# Changes to an antibody Fv against glycine cleavage system H protein

The target was glycine cleavage system H protein from Saccharomycetales.

Target sequence: MFTRSFFKLTTSTTTTTIPKNRINFINLIRLQSTFKLNNNSIVSNYSKSPILKFTNEHEWISIHPDGTGFIGITNYASDALGDATFIELPIQQIGEEIKNGETISSVESVKSASDIYSPVDGKIIEVNEKLDDSPDLINSDPMGDGWIVKIKIDNNDPTLNDLMDVDSYKTFVENSDH

Starting Fv, numbered sequentially along each chain: VH: EVQLVESGGGLVQPKGSLKLSCAASGFTFSNYAMNWVRQAPGKGLEWVARIDNKRRSYVTYYADSVKDRFTISRDDSQSMLYLQMNNLKTEDTAMYYCVRGYRFYWGQGTSVTVSS VL: DIQMTQSPASLSASVGETVTITCRASGNIEGFLAWFQQKQGKSPQLLVYNANTLADGVPSRFSGSGSGTQYSLKINSLQPEDFGSYYCQHNQGKSYTFGGGTKLEIK

The predicted pose of the binder on its target:
């Protein structure tokens, strides 16, 4: 809905003091929507009860009852990165253990590059091979089909409680923009 | 679509040398380990060599039957895999396949015949 | 290096039968095992990876199973196009090795 029709529609109803209010309203809408799994993705449909958690490095993890975690970067991080042109996938690390805070992947754009850190201890079990052909999935569906790594975790690991929920991450992002 | 195209095969005399090439497309070559696998006429598959990706520092591994005679290498900027074969023996006669690690896409193969 | 022992080396069967091919690894390969089909004159094609996951486009009459050191490929209701050679391969660690192969022939 936020294409050409969006900017045209909002100007017709709020023209009095509206440039400021429109900008604030658009930013608010984006923040409210950026931190949800895409309902039509394999990530949200992998199980009935995914638990979504976040890091201060702007990774998300979707945790599922069988101990599977999907990892990616948030809409916020994707927007800041710009258009992804290359992603380094941990293909040869499949089957290996990784520790919380270790670099699991990296993403490059024409603007910048970003390391992606594992939010948890676990075993790397799969990568999103579609990103080889379509690194732009990082931008178009960062919290869905733009997932990067699948990891096997211990759901009873107490350090999972150190990860941010959605409300904590929203607050973190709002405070970090200052 | 993943494509792997081998070249450089042919007829060579014992103790001779030959260099095989494999052109890759349809995937990010630098993310994958790459392999050579061969098949002698009427025989099974034999893994020959692997070269790891850049993140694994391009470490190489060889089957004992070819160690110290064959050298695997890659050029990530051109998406090319190579196999330098030295001191060739008649038992090196085979179809040679380029094989991507992970999901294991295969090329069509290039034929090497070592015969006097 | 991990050695792969594949059996049987050859197998005759009729269309409609069910067959099983086995591979034993000399050490635990933790399910990092693939199965390939090779028809005469063609490159091998992936059937199963990670021991039990079908590759895209592979008919559901194929199934893989196993763990640790013991693995199997089962083909239910053999079809004419299933005759050919089958290979297992481990793909963990420093080297990748193949089983000796199984030639599946029409009876």
């Amino acid at each position: 809905m936020f294409t050409r029709s969006f900017f045209k529609l909002t100007t017709s109803t709020t023209t009095t003091t509206i440039p400021k209010n429109r900008i604030n309203f658009i930013n608010l809408i984006r923040l409210q929507s950026t931190f949800k799994l895409n309902n039509n993705s394999i990530v949200s449909n992998y199980s009935k009860s995914p638990i979504l958690k976040f890091t201060n490095e702007h990774e998300w993890i979707s945790i599922h009852p069988d101990g599977t975690g999907f990892i990616g970067i948030t809409n916020y991080a994707s927007d800041a990165l710009g258009d992804a042109t290359f992603i380094e996938l941990p293909i040869q690390q499949i089957g290996e253990e990784i520790k919380n805070g270790e670099t699991i992947s990296s993403v490059e754009s024409v603007k910048s590059a970003s390391d992606i850190y594992s939010p948890v201890d676990g075993k790397i079990i799969e990568v999103n091979e579609k990103l080889d052909d379509s690194p732009d999935l990082i931008n178009s569906d960062p919290m869905g089909d733009g997932w990067i790594v699948k990891i096997k975790i211990d759901n009873n690991d107490p350090t999972l409680n150190d990860l941010m929920d959605v409300d904590s991450y929203k607050t973190f992002v709002e405070n970090s923009d200052h | 679509e993943v494509q792997l195209v081998e070249s450089g095969g042919g007829l060579v005399q014992p103790k001779g040398s030959l260099k095989l090439s494999c052109a890759a497309s349809g995937f990010t070559f630098s993310n994958y380990a790459m392999n050579w696998v061969r098949q002698a006429p009427g025989k099974g598959l034999e893994w020959v060599a692997r070269i790891d990706n850049k993140r694994r520092s391009y470490v190489t591994y060889y089957a004992d039957s070819v160690k110290d005679r064959f050298t695997i290498s890659r050029d990530d900027s051109q998406s090319m895999l190579y196999l330098q074969m030295n001191n060739l023996k008649t038992e090196d006669t085979a179809m040679y396949y380029c094989v991507r690690g992970y999901r294991f896409y295969w090329g069509q193969g290039t034929s090497v015949t070592v015969s006097s | 290096d991990i050695q792969m022992t594949q059996s049987p080396a050859s197998l005759s069967a009729s269309v409609g039968e069910t067959v099983t091919i086995t591979c034993r690894a000399s050490g635990n390969i933790e399910g990092f095992l693939a199965w390939f089909q090779q028809k005469q004159g063609k490159s091998p094609q992936l059937l199963v990876y990670n021991a039990n996951t079908l590759a895209d486009g592979v008919p559901s009459r194929f199934s893989g199973s196993g763990s640790g050191t013991q693995y199997s490929l089962k083909i239910n209701s053999l079809q004419p196009e299933d005759f050919g050679s089958y290979y297992c391969q481990h793909n963990q660690g420093k080297s990748y090795t193949f089983g000796g192969g199984t030639k599946l022939e029409i009876k």

All structures and changes in binding described here were computed, not measured.

1. Changing N to R at heavy-chain position 31 was likely a major setback for binding. In CDR-H1, the asparagine had hydrogen-bonded to target D132 and to the backbone of target I87 and L89, while resting against E88 and L89. The variant could not be placed reliably on the target. Arginine may have been too long for this site, despite the acidic residues nearby. The starting design was kept.

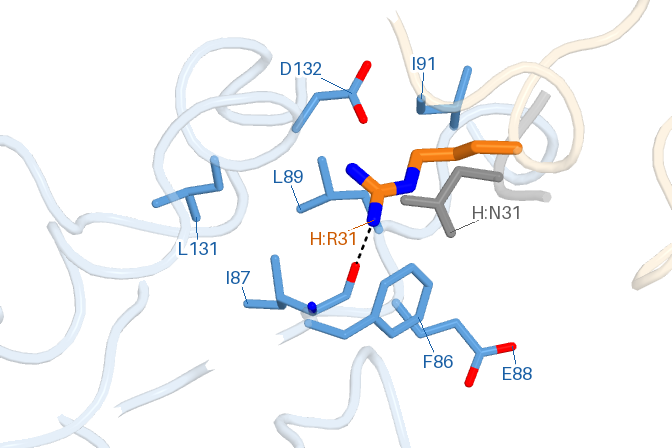
N to R at heavy-chain position 31, with the old side chain in gray, the new one in orange, and target residues including I87, E88, L89 and D132 in blue. Each close-up shows one of several predicted models, with close polar atoms joined by dashes; the discussion ignores those that don't recur across predictions.

2. With G changed to D at light-chain position 31 and N to Y at light-chain position 50, binding was predicted to be better. Position 31 in CDR-L1 made no lasting contact in either form. In CDR-L2, the tyrosine lay against target I125, which the asparagine had not engaged. Hydrogen bonds appeared from heavy-chain Y102 to the target V127 backbone, light-chain Y49 to target E126, and light-chain Q92 to the target G95 backbone, while heavy-chain T28 and N31 lost some contact. Covering an isoleucine with an aromatic ring plausibly helped, although neither change was tested alone. This became the best design so far.

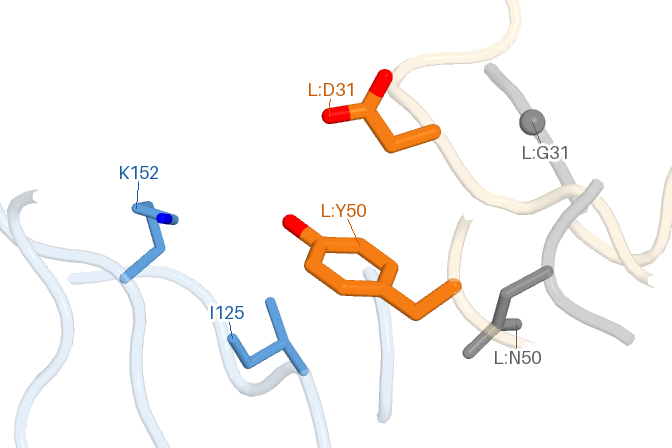
N to Y at light-chain position 50 and G to D at light-chain position 31, with target I125 and K152.

3. Together, Y to E at heavy-chain position 32, Y to F at heavy-chain position 105 and F to L at light-chain position 32 sharply decreased predicted affinity. Heavy-chain Y32 had rested on target I91 and hydrogen-bonded to D132, heavy-chain Y105 had grazed target E129, and light-chain F32 had covered target I94, G95 and K123. No dependable model of the complex emerged. Lost aromatic packing and a new acid near target D132 were both possible causes. The changes were dropped.

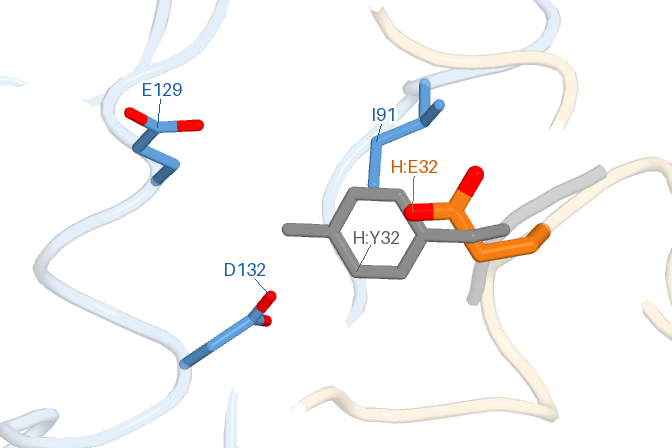
Y to E at heavy-chain position 32, with target I91, E129 and D132.

4. The heavy-chain changes N to W at position 31, D to A at position 52 and N to T at position 53 appeared detrimental to modelled binding. Tryptophan spread over target F86 through L89, I91 and D132, but heavy-chain positions 31 and 32 both lost their hydrogen bonds to D132. In CDR-H2, A52 and T53 stayed near target Q92 without the hydrogen bonds their predecessors had made. Broader packing apparently did not repay the lost polar contacts, and the variant was set aside.

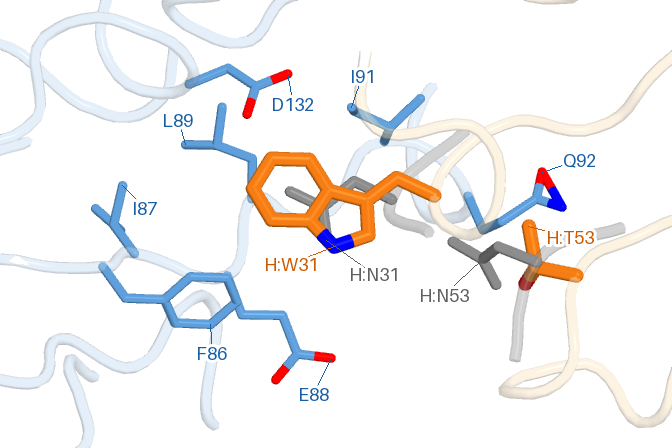
N to W at heavy-chain position 31 and N to T at heavy-chain position 53, with target residues including F86, E88, Q92 and D132.

5. Pairing N to D at heavy-chain position 31 with Y to K at heavy-chain position 105 was likely a large step backward. Where asparagine had hydrogen-bonded to target D132, aspartate put a negative charge close to both D132 and E88. The lysine gave up the tyrosine's faint contact with target E129. Charge repulsion seemed the likelier cause, though the pairing left that unproven. Neither change was kept.

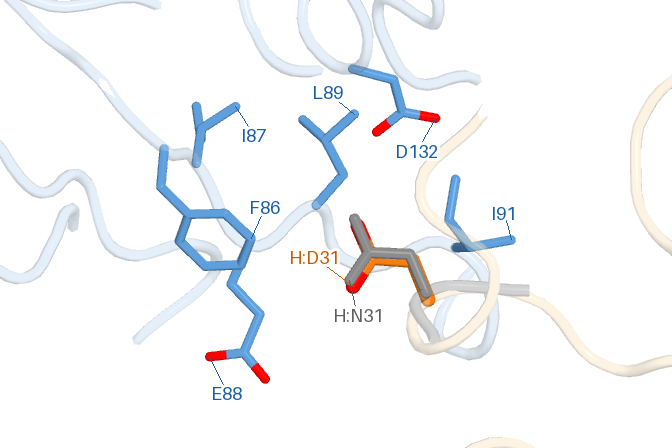
N to D at heavy-chain position 31, with target residues including E88 and D132.

6. When T was changed to H at heavy-chain position 28, binding was expected to be comparable to that of the best design so far. The CDR-H1 threonine had only brushed target F86 and D132. Histidine settled against D132 and formed hydrogen bonds involving the backbone of each residue. These added contacts brought no clear benefit, so threonine stayed.

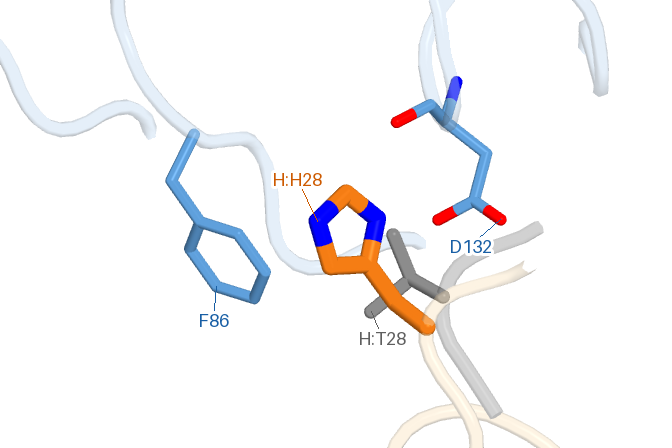
T to H at heavy-chain position 28, with target F86 and D132.

7. The change of N to Q at heavy-chain position 31 increased predicted affinity. Glutamine kept the hydrogen bond to target D132, reached the backbone of I87 and L89, and leaned on F86. Nearby, heavy-chain T28 gained hydrogen bonds to target D132. An extra methylene probably let the neutral amide span the site without the charge of aspartate or arginine, or the bulk of tryptophan. This became the best design so far.

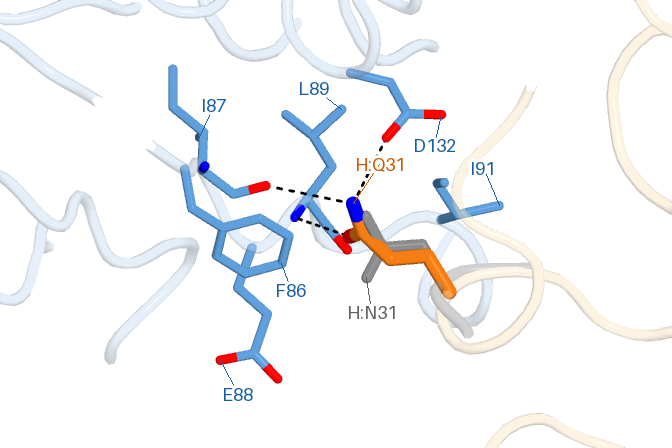
N to Q at heavy-chain position 31, with target residues including F86, I87, L89 and D132.

8. Combining R to E at heavy-chain position 103 with F to V at light-chain position 32 appeared very harmful to computed binding. The CDR-H3 arginine had formed a salt bridge with target E129, and the CDR-L1 phenylalanine had lain across target I94, G95 and K123. The variant's placement was uncertain, so its contacts could not be read. Either the reversed charge or the smaller side chain could have been responsible, and both were discarded.

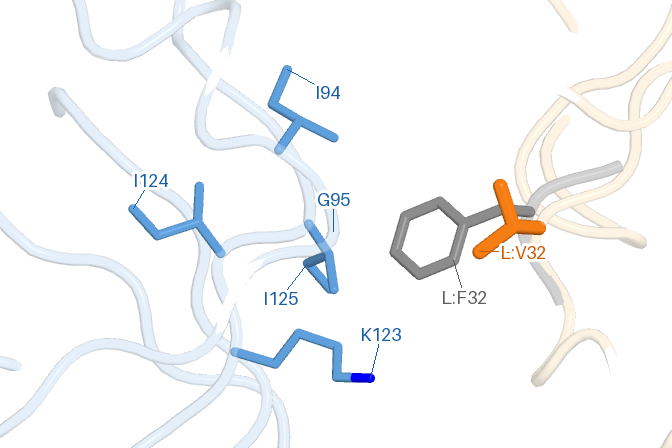
F to V at light-chain position 32, overlaid on the earlier design's pose, with target residues including I94, G95 and K123.

9. Changing Y to S at heavy-chain position 32 was likely a setback. The tyrosine had packed against target I91 and D132 and hydrogen-bonded to the latter, whereas serine, presumably too short, held no stable contact. Heavy-chain R55 picked up contacts with target P90, Q93 and T103, but light-chain F32 and Y49 lost theirs with target K123 and E126, respectively. Tyrosine was retained.

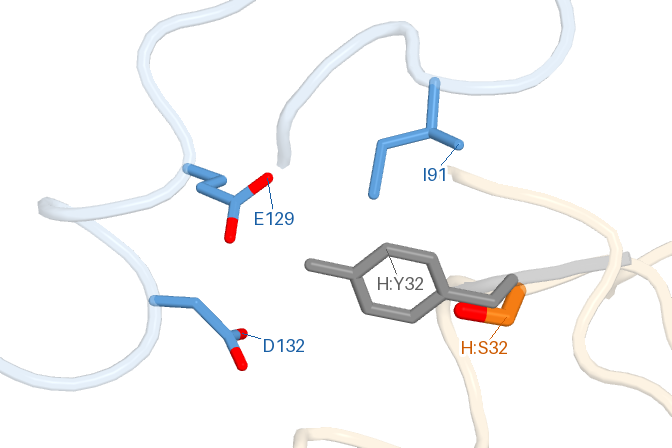
Y to S at heavy-chain position 32, with target I91, E129 and D132.

10. With I changed to N at heavy-chain position 51 and D to N at heavy-chain position 52, binding was predicted to be poorer. Position 51 did not engage the target in either form. Heavy-chain N52 still touched target Q92 but lacked the aspartate's hydrogen bond. A carboxylate may have been the better acceptor for that glutamine's amide, although losing the isoleucine could also have unsettled CDR-H2. The variant was dropped.

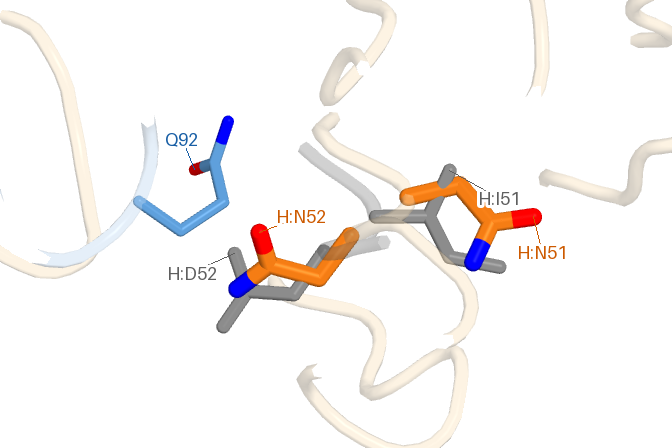
D to N at heavy-chain position 52 and I to N at heavy-chain position 51, with target Q92.

11. The change of T to H at heavy-chain position 28, now alongside heavy-chain Q31, left predicted affinity about the same. Threonine already hydrogen-bonded to target D132 in this design. Histidine preserved that bonding, reached the D132 backbone, and packed against F86 and D132. Once again a richer set of contacts did not mean a better design, and threonine remained.

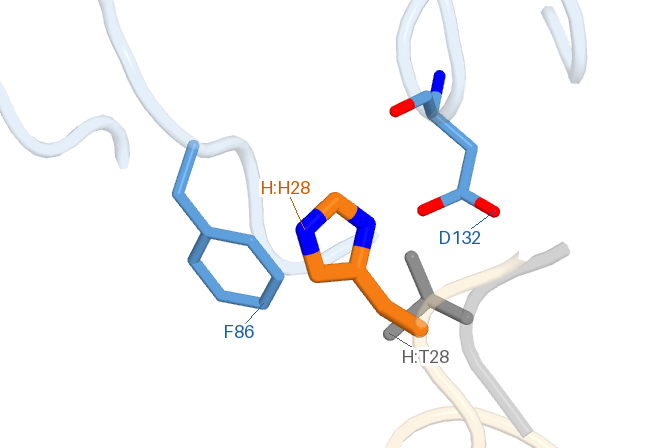
T to H at heavy-chain position 28, shown with target F86 and D132.

12. On its own, R to E at heavy-chain position 103 appeared severely detrimental to modelled binding. Arginine had lain against target E129 and formed a salt bridge with it, and the glutamate variant had no trustworthy bound structure. An acid facing target E126 and E129 was probably repelled. This change could have sufficed to explain variant 8, leaving the cost of light-chain V32 unknown. Arginine was kept.

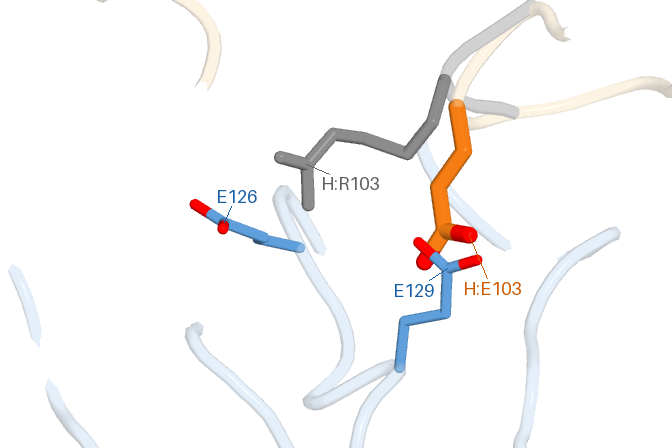
R to E at heavy-chain position 103, overlaid on the earlier design's pose, with target E126 and E129.

13. The combination of T to H at heavy-chain position 28, R to N at heavy-chain position 55 and N to Y at light-chain position 91 was likely an improvement. Histidine met target F86 and D132 as in variant 11. In CDR-H2, R55 had touched target E88 and hydrogen-bonded to Q93, whereas N55 hydrogen-bonded to E88. Position 91 in CDR-L3 had no persistent contact before or after. Since histidine alone had made little difference, the other changes probably contributed, but the contacts did not settle how. All three entered the best design so far.

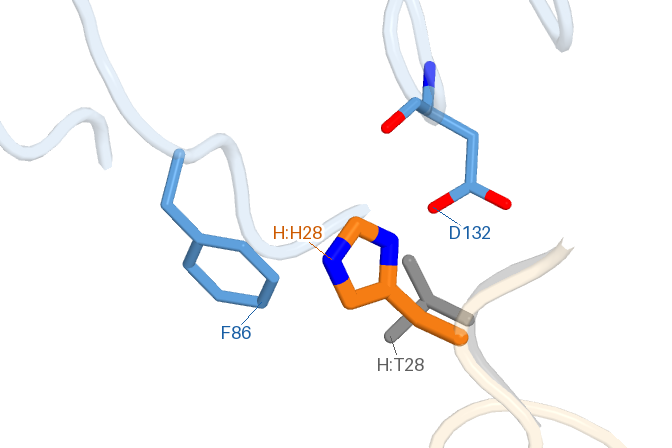
T to H at heavy-chain position 28, beside target F86 and D132.

14. When R was changed to K at heavy-chain position 103 and F to S at heavy-chain position 104, binding was expected to be similar. Arginine by now formed salt bridges with both target E126 and E129. Lysine kept the bridge to E126 and still rested against E129, while neither residue at position 104 engaged the target. Positive charge therefore seemed to matter more than which basic residue supplied it. The changes were not adopted.

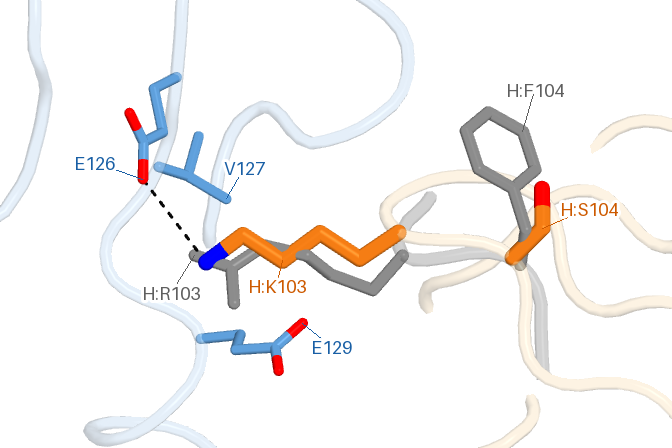
R to K at heavy-chain position 103 and F to S at heavy-chain position 104, with target E126, V127 and E129.

Variant 13 was the best design overall, with a confidently modelled interface and far better predicted binding than the start. It carried heavy-chain H28, Q31 and N55 and light-chain D31, Y50 and Y91.

Final sequence: VH: EVQLVESGGGLVQPKGSLKLSCAASGFHFSQYAMNWVRQAPGKGLEWVARIDNKNRSYVTYYADSVKDRFTISRDDSQSMLYLQMNNLKTEDTAMYYCVRGYRFYWGQGTSVTVSS VL: DIQMTQSPASLSASVGETVTITCRASGNIEDFLAWFQQKQGKSPQLLVYYANTLADGVPSRFSGSGSGTQYSLKINSLQPEDFGSYYCQHYQGKSYTFGGGTKLEIK

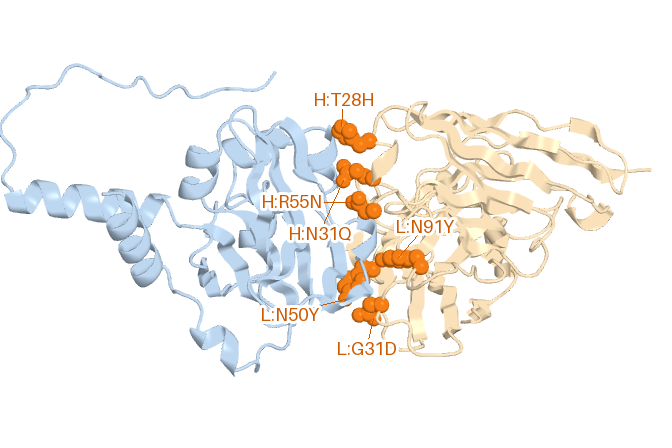
The whole final complex, with the target in pale blue, the binder in pale orange, and side chains that differ from the start as orange spheres.

The predictions favored a binder that met this acidic surface with hydrogen bonds and well-placed positive charge. Around target D132, that meant a neutral amide at heavy-chain position 31, preferably glutamine, and tyrosine at 32, while 28 accepted threonine or histidine. Target Q92 was held by heavy-chain D52, N53 and R56. Target E129 paired with heavy-chain R100, and the E126 and E129 patch suited a basic residue at heavy-chain position 103. Aromatic rings at heavy-chain 102 and light-chain 32 and 50 covered target I91, I94 and I125, although their separate contributions were not isolated. The predictions disfavored arginine at heavy-chain 31, serine at heavy-chain 32 and glutamate at heavy-chain 103. On the weaker evidence of combined changes, they also argued against an acid or a bulky ring at heavy-chain 31, shrinking light-chain F32, and giving up the hydrogen bonds to target Q92.